A tryptophan on a helix, close to a pair of acidic residues, marks the site where an antibody Fv is modelled against histidinol-phosphate transaminase from Actinomycetota. All structures and binding outcomes here are computed, and none comes from an assay.

Target: MEARVARIAEERGRVAAALRDLPVDSWPSDANFILFRPRDRAADEVWGALLTHSVLIRNCADWDGLRGCLRVTIGTAEENDRFLHALKESL

Starting Fv: VH: QVQLVQSGAEVKKPGASVKVSCKAFGYNFTNYTMHWVRQAPGQGLEWVGWIMPLGIIARYAQKFQGRVTMTRDTSISTAYMELSRLRSDDTAVYYCARKNVRRPGRQLSWGQGTMVTVSS VL: DIQMTQSPSSVSASVGDRVTIACQASQYINTVLNWYQQRPGKAPQLLIYAASKLQSGVPSRFSGSGSGTDFTLTINSLQPEDFATYYCQQTLNTQRTFGGGTKLEIK

Predicted starting complex, target first:
């Protein structure tokens, strides 16, 4: 059934759109994740603040070519909503 | 406002270890990042590392990796920095600096500094 | 690591003068840069974060600008309490690197 594939792509699009309304840079993704870079706050500080909201994402800040970046895996709509809410509180 | 009070000055021989404490007084909360920054006499500031909220994860400057350990004990509102295998070029004032990770703005509270002298 | 180069290393100025201090990053750091003031014998204090945002309680005569690799701190009308050493710091990645400092001295 194609509904699960369409739901994943829809959620990726929804999360990407939400990130455009936040003080972050983000990039298109071909995968089940999105890369973004906070503009106004240190990436590992944002990552630490997300942990205090029980949200764990990948810290890519020290990778070559990805300095200052964080990586969020696209999950269920509920998981993505928890991420977006916590991120807004962490920026 | 929280006030940070650091342990007193230390004189150490090369090869020894030092553990500097940083205790919070006044209003206390646990969702903070603690940074450690040092300054050799007559020199600039150098970031040593930080310990994240909840005290589980610490990150260190590469030059201190393997020699520094940062911990915190929230039950007594105290953070620690331990530096081992001391060398004479570790002589510096060591500062703690604390930031609430959940508050808007970038409020930072600093300790008074701890002079660590390494001499034979 | 990202290296931060400050210039000048020292500057002499008078009360009322306008002073500009430069900071250059070896790699692109967007606007993730702090400015600190340190008076002799004291801990550093944050002046500016995110390259241009004034920390609460900092006088408006301080301003910051820049993005990418080139940043400036400007003090528009020096006061006696502004004679101190100023440091930039990148916080884009884990290795939070300071500049070498700029000592501002009274002429």
């Amino acid at each position: 059934m194609e509904a699960r594939v369409a739901r994943i792509a829809e959620e990726r699009g929804r999360v990407a759109a939400a990130l455009r309304d936040l003080p972050v840079d983000s990039w298109p993704s071909d995968a089940n994740f999105i890369l973004f870079r906070p503009r106004d706050r240190a990436a590992d500080e944002v990552w630490g603040a997300l942990l205090t909201h029980s949200v764990l994402i990948r810290n890519c800040a020290d990778w070559d070519g990805l300095r200052g970046c964080l990586r969020v895996t696209i999950g269920t709509a509920e998981e993505n909503d928890r991420f977006l809410h916590a991120l807004k509180e962490s920026l | 406002q929280v006030q940070l009070v650091q342990s007193g000055a230390e004189v150490k021989k090369p090869g020894a270890s030092v553990k500097v404490s940083c205790k919070a007084f006044g209003y206390n909360f646990t969702n903070y990042t603690m940074h450690w920054v040092r300054q050799a006499p007559g020199q600039g500031l150098e970031w040593v590392g930080w310990i994240m909220p909840l005290g589980i994860i610490a990150r260190y400057a590469q030059k201190f990796q393997g020699r520094v350990t940062m911990t915190r004990d929230t039950s007594i509102s105290t953070a620690y920095m331990e530096l081992s295998r001391l060398r004479s070029d570790d002589t510096a004032v060591y500062y703690c600096a604390r930031k609430n990770v959940r508050r808007p703005g970038r409020q930072l509270s600093w300790g008074q500094g701890t002079m660590v002298t390494v001499s034979s | 690591d990202i290296q931060m180069t400050q210039s000048p290393s020292s500057v002499s100025a008078s009360v009322g003068d306008r002073v500009t201090i430069a900071c250059q990053a070896s790699q692109y750091i967007n606007t993730v840069l702090n400015w600190y003031q340190q008076r002799p014998g004291k801990a550093p204090q944050l002046l500016i974060y995110a390259a241009s945002k004034l920390q609460s309680g900092v006088p408006s005569r301080f301003s910051g600008s820049g993005s990418g690799t080139d940043f400036t701190l400007t003090i528009n009308s020096l006061q006696p309490e502004d004679f101190a050493t100023y440091y930039c710091q990148q916080t884009l990645n884990t290795q939070r690197t300071f500049g070498g400092g700029t000592k501002l001295e009274i002429k």

Binder residues carry H: or L: for the heavy or light chain, and target residues have no prefix. Numbering runs sequentially along each chain.

Step 1. In CDR-H3, H:Val101 touches Ala49 and hydrogen-bonds to Arg41 through its backbone. What does H:V101L do to binding?

Result: It greatly enhances predicted binding and becomes the current lead. Leucine keeps both contacts and also reaches Glu45, Gly48 and Thr52. Its extra length probably fills the space over the helix's small glycine and alanine.

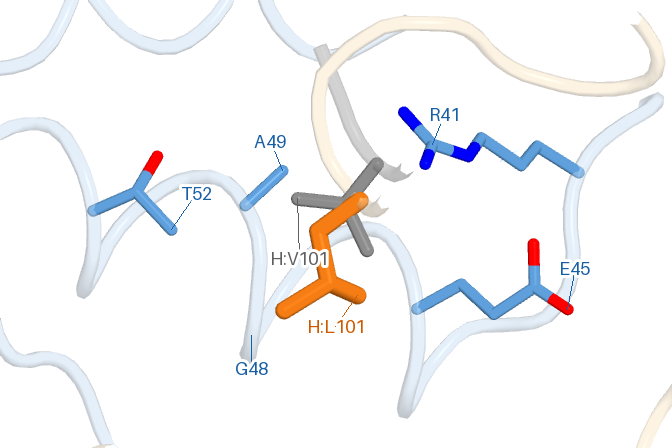
H:V101L, with the old side chain gray, the new one orange, and target residues Arg41, Glu45, Gly48, Ala49 and Thr52 blue. In every panel, a dashed line is a polar contact in that particular model; the text goes by what most predictions agree on, which may be fewer bonds.

Step 2. H:Met52 in CDR-H2 rests against Trp47, Gly48 and Leu51. Does H:M52W leave binding intact?

Result: No, it is predicted to impair binding. Only the Gly48 contact survives, and nearby H:Trp50 loses its hydrogen bond to Asp44. A rigid ring may follow this surface less well than flexible methionine.

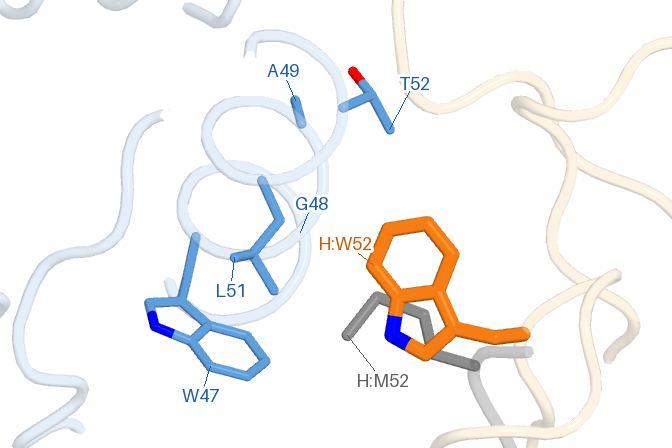
H:M52W beside Trp47, Gly48 and Leu51.

Step 3. L:Arg96 in CDR-L3 forms salt bridges with Asp44 and Glu45. Is L:R96Y expected to improve, impair or maintain binding?

Result: It likely maintains predicted binding, and the lead keeps arginine. Tyrosine hydrogen-bonds to Asp44, suggesting that a neutral donor can stand in for the positive charge.

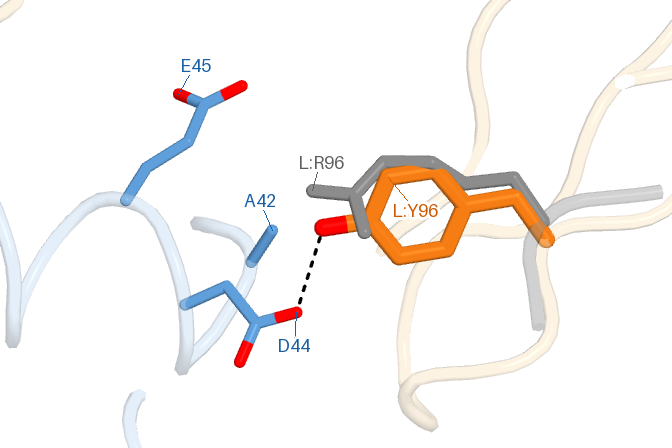
L:R96Y with Ala42, Asp44 and Glu45.

Step 4. L:Thr94 hydrogen-bonds to Asp62 through both backbone and side chain. How does L:T94L fare against the current lead?

Result: It fares worse in the prediction. Leucine touches Asp62 but makes neither bond, and a hydrocarbon is probably a poor partner for that carboxylate.

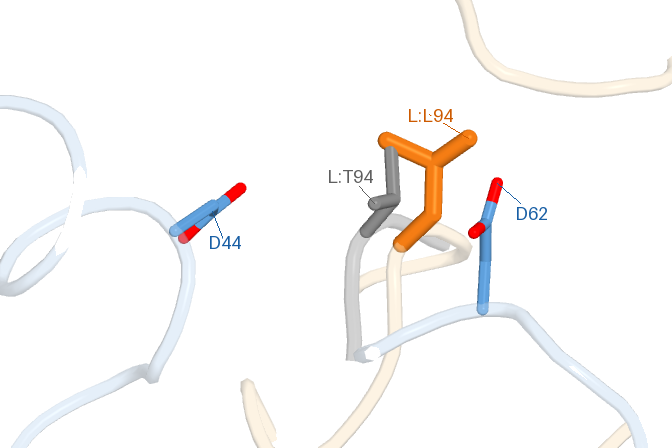
L:T94L near Asp44 and Asp62.

Step 5. L:Arg96 pairs with Asp44 and Glu45. What is the net effect of L:R96E?

Result: A net loss in computed binding. Glutamate finds no lasting contact, and CDR-L2 lets go of Asp40. Since tyrosine is tolerated, repulsion from the acidic pair is a likelier cause than the missing salt bridges.

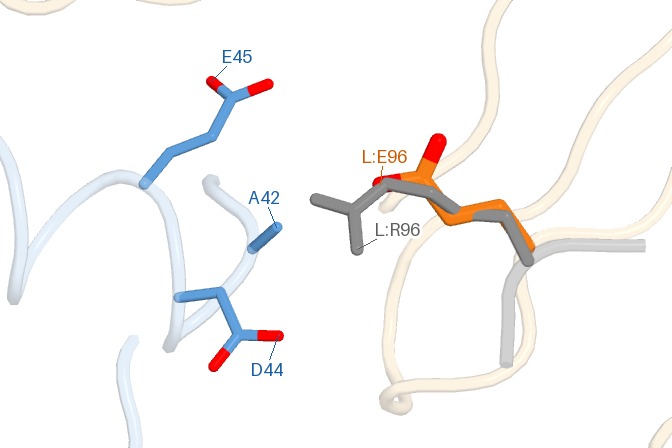
L:R96E with Ala42, Asp44 and Glu45.

Step 6. L:Asn30 in CDR-L1 lies against Arg39. What does L:N30P do to binding?

Result: It leaves predicted binding about the same and is not kept. Proline only grazes Arg37 and Arg39, so the asparagine contact seems to contribute little.

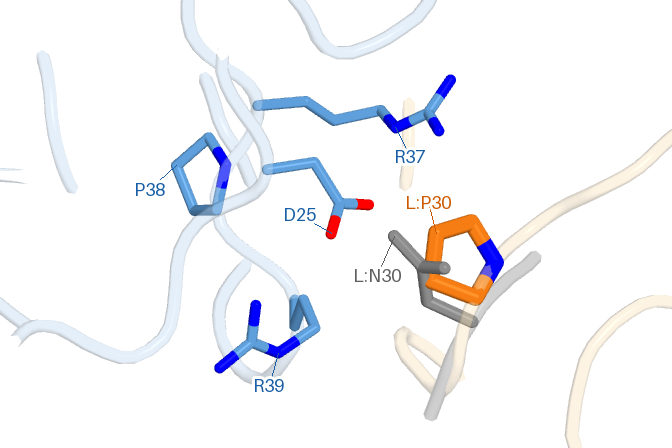
L:N30P beside Arg37 and Arg39.

Step 7. L:Asn93 in CDR-L3 leans on Arg67. Does L:N93T leave binding intact?

Result: Yes, modelled binding is essentially untouched, and the lead stands. Threonine also meets Arg67, apparently serving as an equivalent small polar residue.

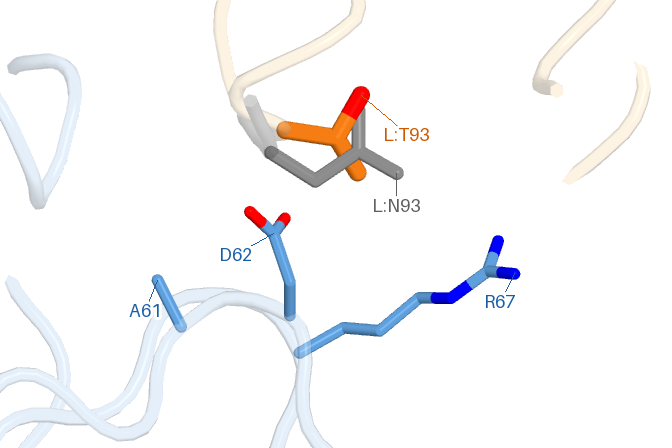
L:N93T with Ala61, Asp62 and Arg67.

Step 8. L:N93Q lengthens the same amide side chain that touches Arg67. Should it improve, impair or maintain binding?

Result: It is expected to maintain binding, and asparagine stays. Glutamine holds the Arg67 contact while neighbouring L:Leu92 loses its own, so the longer amide appears to add nothing overall.

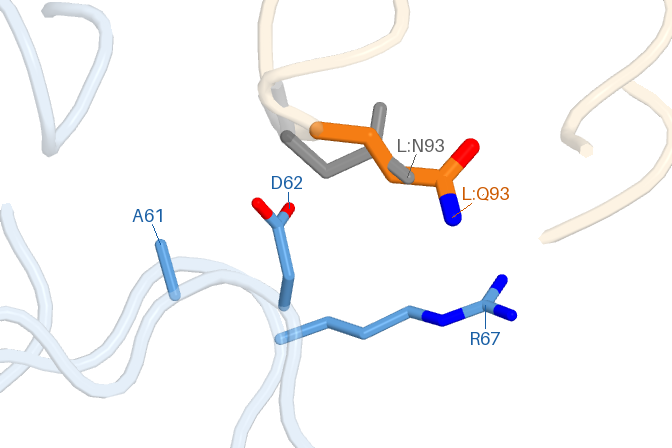
L:N93Q with Ala61, Asp62 and Arg67.

Step 9. H:Trp50 in CDR-H2 presses against Asp44 and hydrogen-bonds to it. How does H:W50K compare with the current lead?

Result: It is predicted to fare worse. Lysine forms a salt bridge with Asp44, but that apparently cannot replace a broad ring offering both packing and a hydrogen bond.

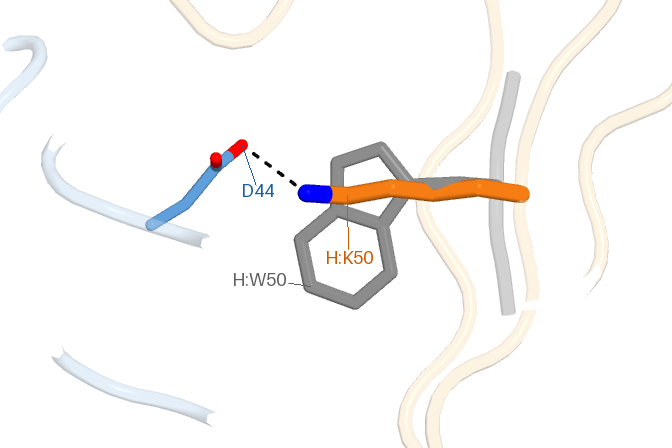
H:W50K next to Asp44.

Step 10. H:Thr33 in CDR-H1 has no stable contact with the target. What is the net effect of H:T33F?

Result: A net gain in predicted binding, and the change joins the lead. Phenylalanine lies against Asp44 and Glu45, plausibly filling a gap. Contacts also shift nearby: L:Asn93 gains a hydrogen bond to Asp62 and L:Thr94 one to Asp44, while L:Arg96 loses its salt bridge to Asp44.

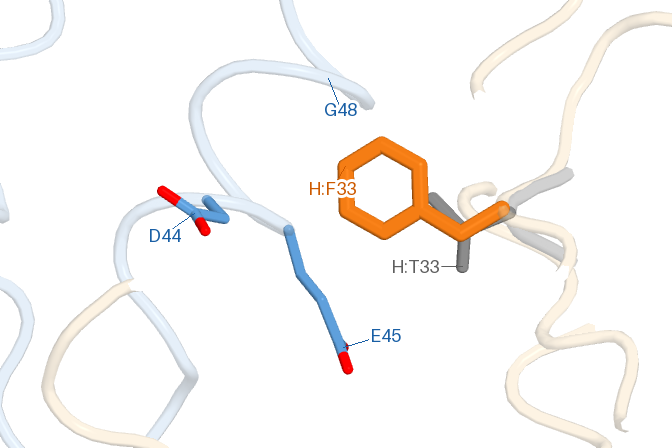
H:T33F with Asp44, Glu45 and Gly48.

Step 11. L:Asn30 still touches Arg39. What does L:N30Y do to binding?

Result: It leaves computed binding roughly unchanged and is not adopted. Tyrosine rests on Arg37 and hydrogen-bonds to it, but L:Thr31 and L:Val32 lose contacts with Arg39, Arg41 and Ala42. The gains and losses may cancel.

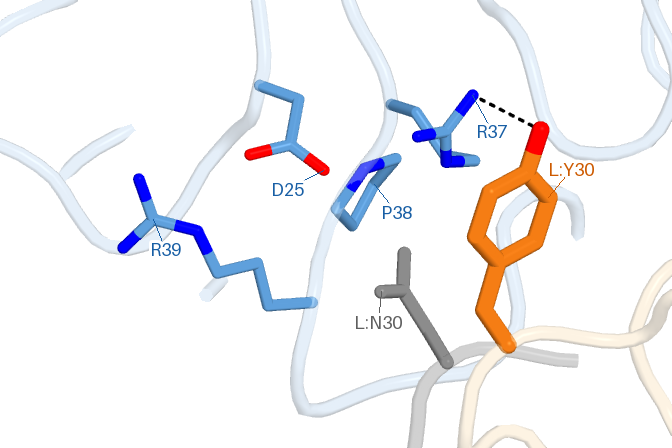
L:N30Y beside Arg37 and Arg39.

Step 12. H:Leu101 covers Glu45, Gly48 and Ala49, with its backbone bonded to Arg41. Does H:L101F leave binding intact?

Result: No, it severely impairs predicted binding. Phenylalanine keeps those contacts and adds Thr52, but H:Asn31 loses touch with Thr52, and H:Arg102 and H:Arg106 lose hydrogen bonds to the backbones of Thr52 and Leu91, respectively. The ring is probably too bulky to fit without displacing its neighbours.

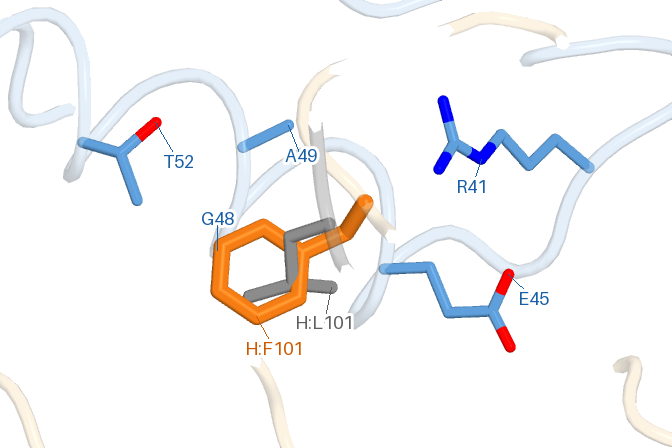
H:L101F with Glu45, Gly48, Ala49 and Thr52.

Step 13. L:Asn93 now hydrogen-bonds to Asp62 as well as touching Arg67. Is L:N93F likely to improve, impair or maintain binding?

Result: It likely maintains modelled binding, leaving the lead as it is. Phenylalanine keeps Arg67 but gives up the Asp62 bond, a loss perhaps offset by the return of the salt bridge between L:Arg96 and Asp44.

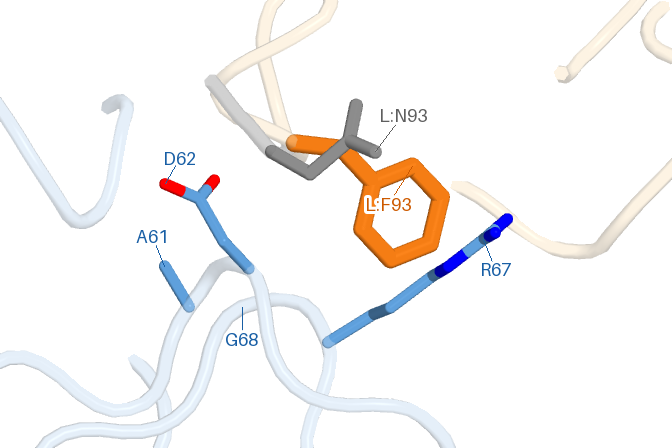
L:N93F near Asp62, Arg67 and Gly68.

Step 14. H:Arg102 in CDR-H3 lies along Thr52 and His53, hydrogen-bonding to the threonine's side chain and backbone. How does H:R102Y fare against the current lead?

Result: It fares far worse in the prediction. Tyrosine retains only the His53 contact. Arginine's reach and multiple donors probably anchor this end of the helix in a way a stiff phenol cannot.

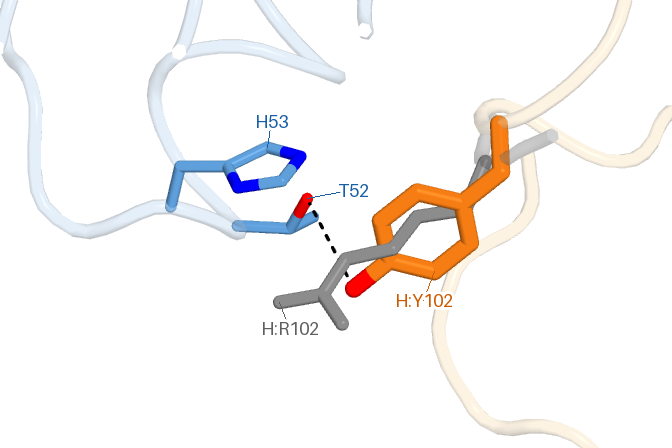
H:R102Y beside Thr52 and His53.

Step 15. L:Asn93 bonds to Asp62 and touches Arg67. What is the net effect of L:N93M?

Result: A net gain in computed binding, making this the current lead. Methionine nestles against both Asp62 and Arg67, and L:Arg96 regains its Asp44 salt bridge. That bridge also returns with phenylalanine, so the likelier advantage is flexible packing against both residues, which none of the other replacements here achieves.

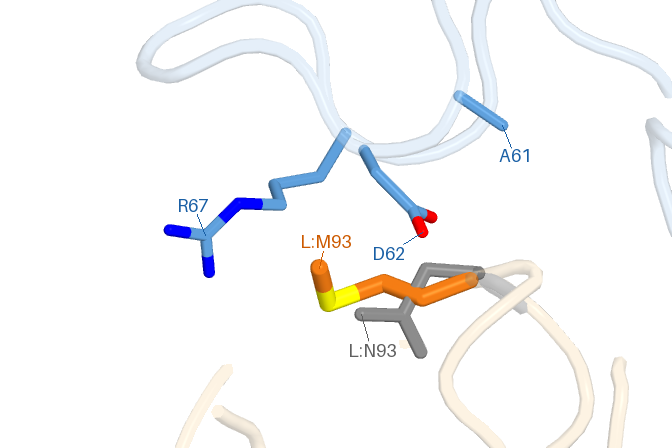
L:N93M with Ala61, Asp62 and Arg67.

Step 16. L:Thr94 now hydrogen-bonds to Asp44 through its hydroxyl and to Asp62 through its backbone. What does L:T94K do to binding?

Result: It impairs predicted binding. Lysine touches Asp44, Asn59, Ala61 and Asp62 and keeps the backbone bond, but the Asp44 hydrogen bond goes, as does the backbone bond from L:Gln95 to Asp62. As with leucine, a larger side chain seems to disturb a close polar network.

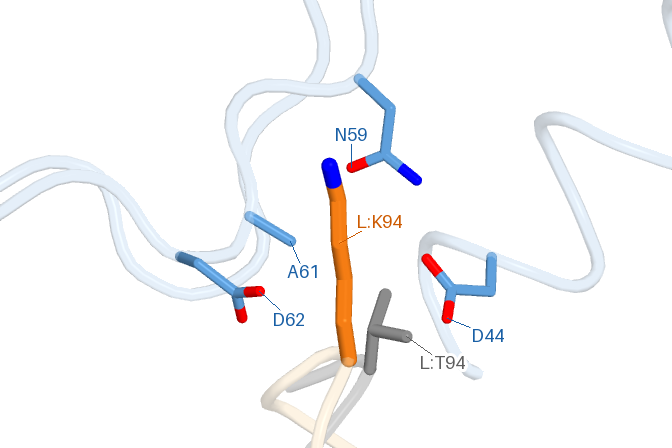
L:T94K among Asp44, Asn59, Ala61 and Asp62.

The best design overall is H:T33F/H:V101L/L:N93M. It is predicted to bind far better than the start, with a confidently modelled interface.

Final Fv: VH: QVQLVQSGAEVKKPGASVKVSCKAFGYNFTNYFMHWVRQAPGQGLEWVGWIMPLGIIARYAQKFQGRVTMTRDTSISTAYMELSRLRSDDTAVYYCARKNLRRPGRQLSWGQGTMVTVSS VL: DIQMTQSPSSVSASVGDRVTIACQASQYINTVLNWYQQRPGKAPQLLIYAASKLQSGVPSRFSGSGSGTDFTLTINSLQPEDFATYYCQQTLMTQRTFGGGTKLEIK

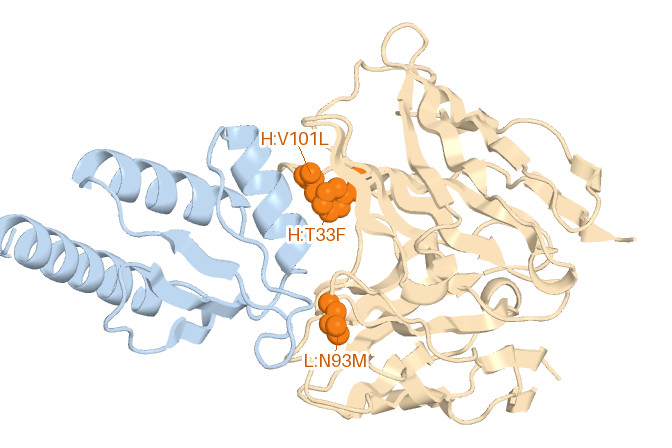
The final complex, with the target pale blue, the binder pale orange, and the side chains changed by H:T33F/H:V101L/L:N93M as orange spheres.

The predictions favor a binder that fits closely along the helix from Asp44 to His53. CDR-H3 matters most among the positions tested: H:Leu101 supplies a medium-sized aliphatic side chain over Gly48 and Ala49, and H:Arg102 supplies hydrogen bonds to Thr52. Around the acidic pair, aromatic packing from H:Phe33 and H:Trp50 is favored, with arginine or tyrosine as a donor at L:96. Flexible methionine suits both H:52, beside Leu51, and L:93, against Asp62 and Arg67, while L:94 does best with small, polar threonine. L:30 tolerates quite different side chains without gain.

The predictions disfavor bulky rings at H:52 and H:101, tyrosine at H:102, larger side chains at L:94 and a negative charge at L:96. Nor is positive charge enough near the target's acids: lysine at H:50 or L:94 lowers predicted binding, suggesting that shape and hydrogen-bond geometry count for more there.